The target is electron transport protein SCO1/SenC from Oceanibaculum pacificum.

Target sequence: MGFLGLYAWKTSFQDDARQSALAAIRPDYTLTAHTGETVTERNYLGKWQLVFFGFTHCPDICPTTLAEVATVMDGLGEAARNVQPLFISIDPERDRPAAMAEYVAAFHPALIGLTGEPEAVAEAAQSFYAYYEMQPQSDAPDGYTMSHSSALYLLDPNGRFVHLFSYGTPAAEIVEDLKEKL

Starting minibinder sequence: SEEERRRRRREFFLRLQEEVLRDPPYMSEEEAERYIDIMDPEHPDFPYYTPAEQRFLRQLSDLVKEQLRFVRAQ

Predicted starting complex, target first:
């Protein structure tokens, strides 16, 4: 057993502690899909989930991230059937189901847009520990923009948080990571 | 300016979220204690946060405390 066995045992305990704390993140929502259907987090159990919080009036970060998600889905080949990409609006006043449907269609056919009442969106974001805030901006459309997390959440088939991909993580890296987990 | 201070505060909260949720490396006991202190309702800056920011800090603090409990139990 020796020194290496003790080291591996200690490292395993630290990994378990980290994993357990992150397992406290259990997404919980009731939202409206871009199709008009009411959905909950239970609708996507059984699949790995890539979740992004954003809004359709975002000029750069959101379309860049969703194009990257599309690249990830294409890179997964047949394994893509086990992955559900989700786009959750944090600007539901402007991002109604019909607007969401048009927006997500530009990126990938598997992408589902979720929106809802402002309170339902706030509760969804809280369950992901996702931060966002409306920012008044006189030269923005309708006089405001949104500040929000730019990261991509990975959930497992049981709906538990597994990993956070920082903005700018290359699609090839995300594909490789997902193939190891699938 | 006040606008610049608001921007820096928002950037701090977004960074804090990502650091707490980022997979590697795991948070050291010292880091966890420092984050708990920053998010403490008795911290001098706490009354100047918005209600949404205060709610977020309380929520995130609970997660960090849970992580600290596991680290200390090792």
């Amino acid at each position: 057993m020796g020194f290496l066995g003790l080291y591996a045992w200690k490292t395993s305990f630290q990994d378990d502690a980290r994993q357990s704390a992150l397992a406290a993140i259990r997404p919980d929502y009731t939202l409206t899909a871009h199709t008009g259907e009411t959905v909950t987090e239970r609708n996507y159990l059984g699949k790995w989930q890539l979740v992004f919080f954003g809004f359709t009036h975002c000029p750069d970060i959101c379309p860049t991230t969703l194009a990257e998600v599309a690249t990830v889905m294409d890179g997964l080949g047949e394994a893509a059937r086990n992955v559900q990409p989700l786009f959750i609006s944090i600007d539901p006043e402007r991002d109604r189901p019909a607007a969401m449907a048009e927006y997500v269609a530009a990126f990938h056919p598997a992408l589902i847009g979720l929106t809802g009442e402002p309170e339902a969106v706030a509760e969804a974001a809280q369950s992901f520990y996702a931060y966002y805030e409306m920012q008044p901006q006189s030269d923005a459309p309708d006089g405001y923009t949104m500040s929000h997390s730019s990261a991509l959440y990975l959930l497992d088939p049981n709906g538990r948080f597994v990993h956070l991909f920082s903005y700018g993580t290359p699609a090839a890296e995300i594909v490789e990571d997902l193939k190891e987990k699938l | 300016s006040e606008e610049e201070r608001r921007r820096r505060r928002r950037e701090f909260f977004l960074r804090l979220q990502e650091e707490v949720l980022r997979d590697p490396p795991y948070m050291s006991e010292e880091e966890a204690e420092r984050y708990i202190d920053i998010m403490d309702p008795e911290h001098p800056d706490f009354p100047y946060y918005t209600p949404a920011e205060q709610r977020f800090l309380r929520q995130l603090s609970d997660l960090v405390k849970e992580q600290l409990r596991f680290v200390r139990a090792q």

All structures and binding effects here are computed, and would need confirming by experiment.

When it comes to Q74N, predicted binding stays about where it was. The binder's last residue, Q74, rests against target F13, but the mutant cannot be placed reliably, so the shorter amide's contacts are unknown. The starting design remains the current lead.

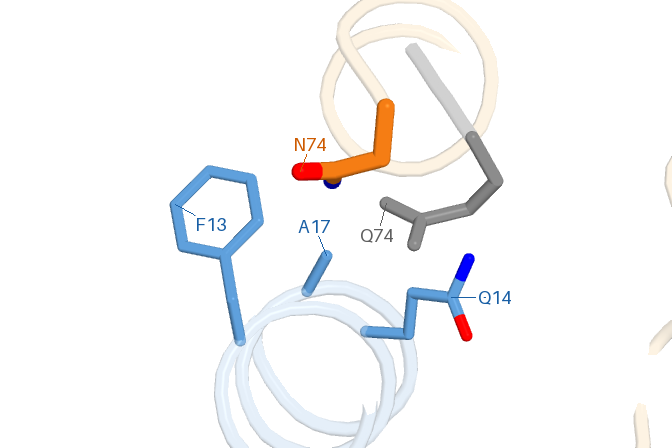
Q74N with target F13, Q14 and A17, showing the old side chain in gray, the new one in orange and target residues in blue. Throughout, dashed lines are the polar contacts of just the one model drawn; the discussion ignores those that don't recur across predictions.

Predicted affinity after F13L: greatly improved. In the binder's first helix, leucine meets target Y131 just as phenylalanine does. Elsewhere, binder F56 gains contact with target A130, while binder Q59 stops leaning on target Q126. The smaller, nonaromatic side chain may let the helices settle better around Y131. F13L is carried forward.

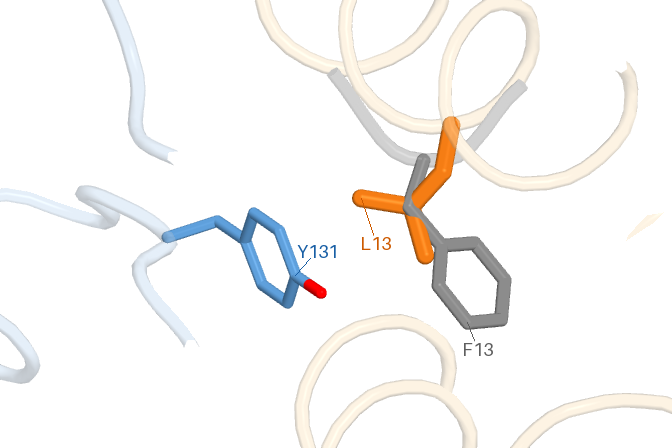
F13L beside target Y131.

A quick pass on A52F suggests little change in predicted binding. In the binder's third helix, A52 touches target E133, whereas the new ring reaches target Q126, Y131 and Y132. Binder Q17 shifts its hydrogen bond from the backbone of target Y129 to that of Y131, and binder E18 and L21 lose target L164. Gains and losses may cancel, and the mutation is not kept.

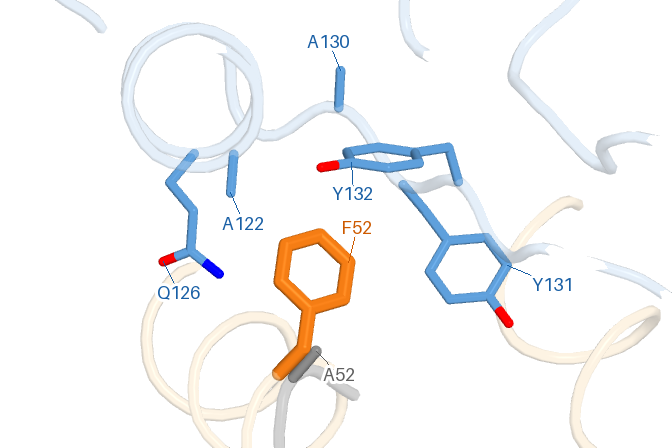
A52F with target Q126, Y131 and Y132, the old binder overlaid on the new pose.

Modeling suggests that, with A52V, the binder gains affinity. Valine keeps alanine's contact with target E133 and adds target Y131, though binder Q74 leaves target F13. A compact hydrophobic group seems to reach the tyrosine without the rearrangement that phenylalanine brings. This mutant becomes the current lead.

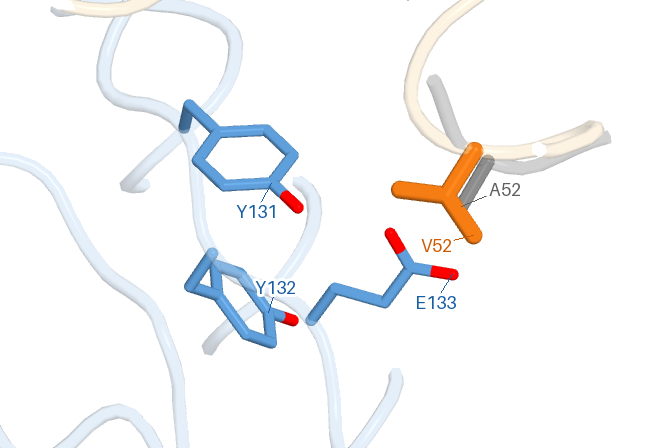
A52V with target Y131, Y132 and E133.

With F56V and F70A together, predicted binding gets better. Both remove rings from the binder's third helix. Of the target residues F56 touches, V56 keeps Y131 and gives up Y129 and A130, while A70 keeps target A17 and loses S20. Binder R55 now lies against target Q126 and hydrogen-bonds to the backbone of target A130. Binder L21 loses target Y153 but forms a backbone-to-backbone hydrogen bond with target L164. Less bulk may allow these bonds, though neither mutation can be credited alone. Both are kept.

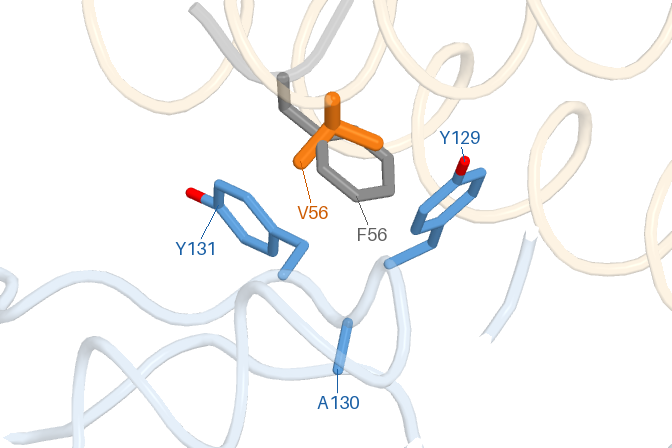
F56V with target Y129, A130 and Y131.

Computed affinity after M27L and I38E: essentially unchanged. Binder position 27 lies in a loop and 38 in the second helix. Neither holds a lasting contact with the target before or after, which may explain why so little changes, although binder Y26 gains target Q14. The current lead stays.

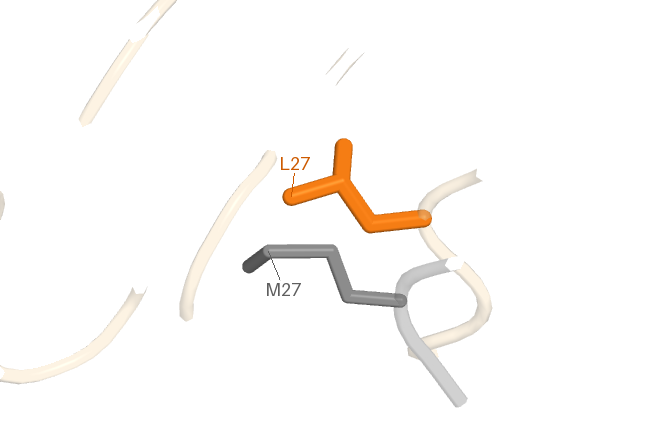
M27L, with no target residue near enough to draw.

R55Q seems to hurt predicted binding badly. Glutamine only grazes target Q126 and loses arginine's hydrogen bond to the backbone of target A130. Binder Q17 also loses its bond to target Y153. Arginine's reach and its guanidinium group probably suit a backbone carbonyl that the shorter amide misses. R55 is retained.

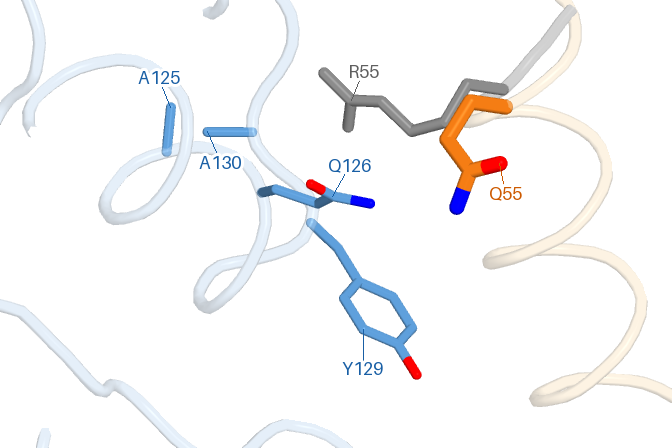
R55Q with target A125, Q126, Y129 and A130.

Modeling suggests that, with F12K and I38E, the binder gains affinity. Both replace hydrophobic residues with charged ones, in the binder's first and second helices, and neither position steadily touches the target in either form. The backbone of binder V20 gains a hydrogen bond to target R18, but direct contacts do not explain the result. Since I38E makes little difference alongside M27L, F12K may matter more, though it is not tested alone. Both join the current lead.

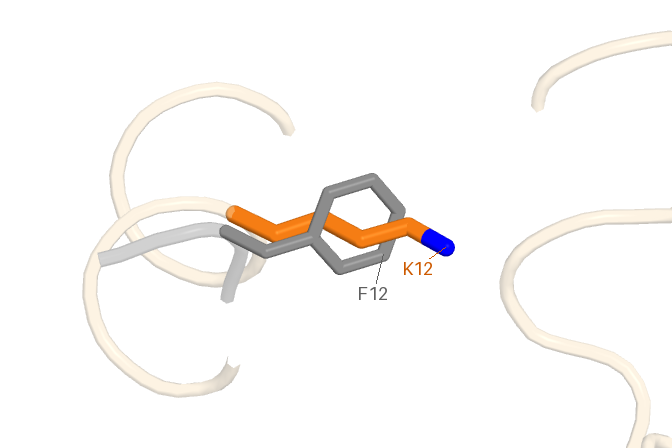
F12K, with no target residue near enough to draw.

When it comes to E53D and V56I, predicted binding gets much worse. In the current lead, both third-helix residues touch target Y131, and E53 sits near the like charge of target E133. The mutant has no dependable modeled position. Shortening one side chain and enlarging the other may spoil the fit around the tyrosine, but their effects cannot be separated. Neither is kept.

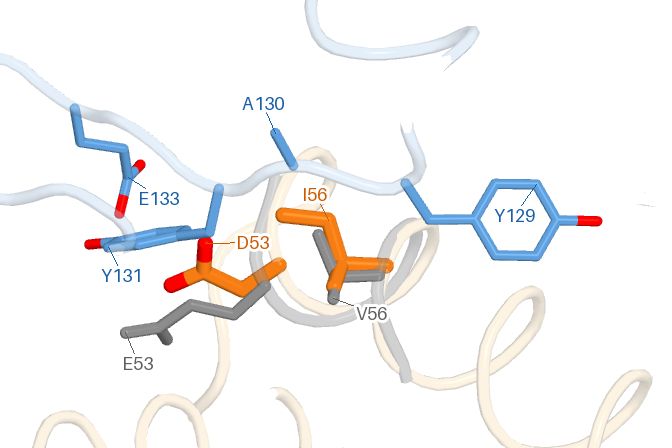
E53D and V56I overlaid on the earlier design's pose, with target Y129, A130, Y131 and E133.

Expected affinity after V71L: about the same. Late in the binder's third helix, valine only brushes target A17, while leucine sits against both Q14 and A17. Binder E66 gains a hydrogen bond to target S20, and binder Q67 meets target A21. Extra contact at this edge appears to add little, and V71 stays.

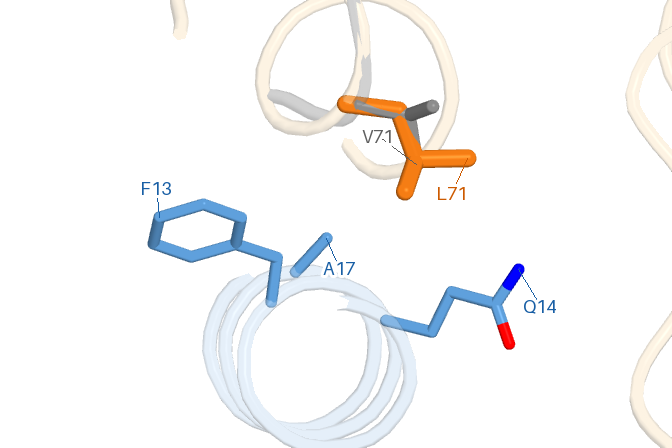
V71L with target F13, Q14 and A17.

A quick pass on L21P points to a large loss in predicted binding. At the end of the binder's first helix, L21 nestles among target I25, F161 and L164, and its backbone bonds to that of L164. The mutant cannot be placed with confidence. Proline lacks a backbone NH, strains helices and has less reach, so it probably disrupts both kinds of contact. L21 is retained.

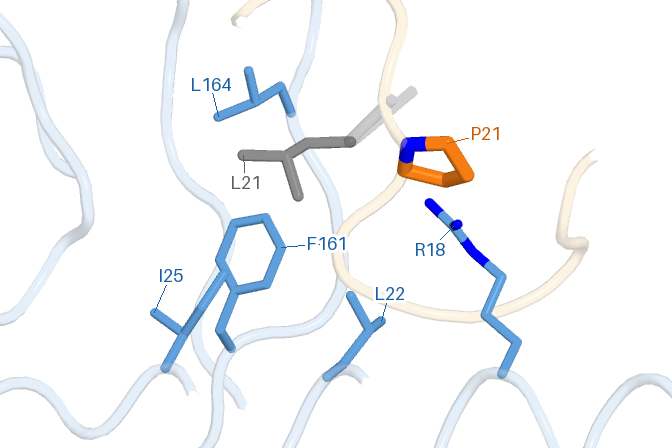
L21P overlaid on the earlier design's pose, with target I25, F161 and L164.

Modeling suggests that, with H43N and R55K, the binder loses much of its affinity. Binder loop position 43 has no lasting target contact either way. K55 still touches target Q126 but lacks the bond to the backbone of target A130. Binder T50 loses target E133 and binder Q17 its bond to target S149, while binder R10 and L14 gain target Q135 and H148, respectively. Taken with R55Q, this suggests that positive charge alone cannot replace arginine, though H43N may contribute. Both mutations are dropped.

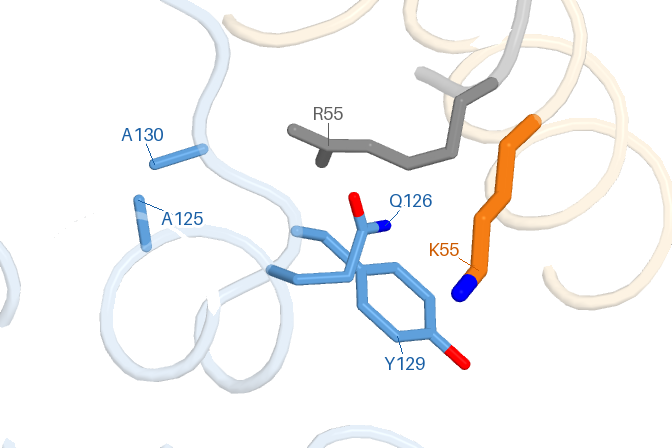
R55K with target A125, Q126, Y129 and A130.

With V20W, predicted binding gets far worse. In the binder's first helix, the backbone of V20 hydrogen-bonds to target R18, whereas tryptophan merely skims target L22. Binder L21 and R22 gain contacts, but binder L13 loses target Y131, and binder R10 and Q17 lose their bonds to target S147 and Y153. The bulky ring may shift how the whole helix sits. V20 stays.

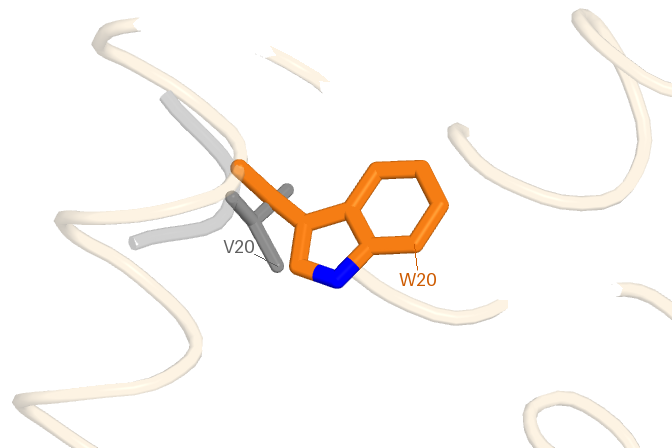
V20W, with no target residue near enough to draw.

Predicted affinity after V20I and V56K: sharply reduced. In the current lead, the V20 backbone bonds to target R18 and V56 touches target Y131, but the mutant's placement is too uncertain to compare. Lysine may bring an unwelcome charge into a hydrophobic contact, and extra bulk at either site could also matter. Neither mutation is kept.

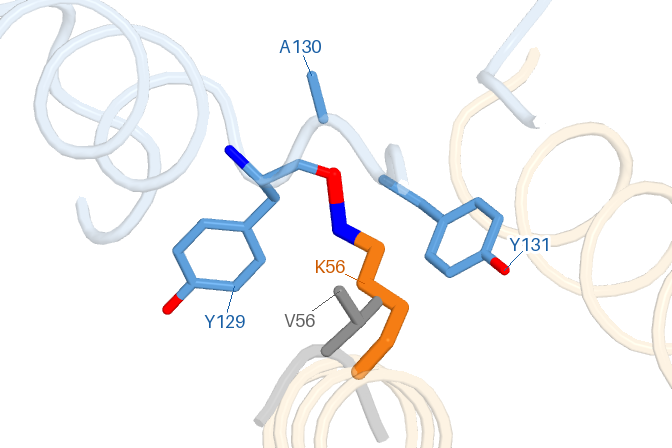
V56K with target Y129, A130 and Y131.

T50N seems to hurt predicted binding. In the loop before the binder's third helix, threonine both hydrogen-bonds to target E133 and fits closely against it. Asparagine keeps only the hydrogen bond, suggesting that threonine's branched shape also counts. T50 is retained.

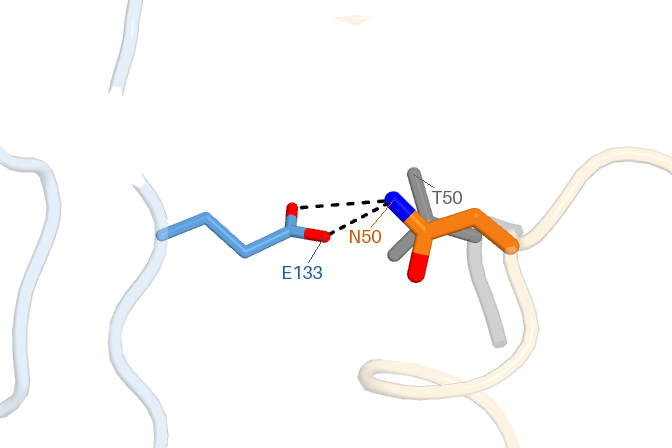
T50N beside target E133.

The best design overall carries F12K, F13L, I38E, A52V, F56V and F70A. It is predicted to bind far better than the start, with a confidently modeled interface.

Final sequence: SEEERRRRRREKLLRLQEEVLRDPPYMSEEEAERYIDEMDPEHPDFPYYTPVEQRVLRQLSDLVKEQLRAVRAQ

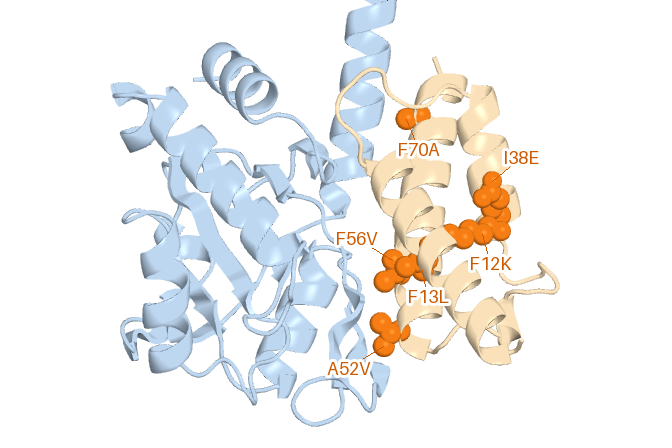
The final complex, with the target pale blue, the binder pale orange and side chains that differ from the start as orange spheres.

The predictions favor a binder that surrounds target Y131 with modest aliphatic side chains: leucine at binder position 13 and valine at 52 and, on evidence from paired mutations, at 56. They also favor leucine at 21 for the hydrophobic patch of target I25, F161 and L164, a compact valine at 20, arginine at 55 to reach the backbone of target A130, and threonine at 50 against target E133. Binder Q17, never mutated, supplies hydrogen bonds to target Y129, S149 and Y153. Away from the interface, charged residues at binder positions 12 and 38 are favored as a pair.

The predictions argue against proline at binder position 21, tryptophan at 20, glutamine and probably lysine at 55, and asparagine at 50. They also disfavor the pairs that put isoleucine or lysine at 56. Added contact alone, as with phenylalanine at 52 or leucine at 71, brings no clear predicted gain.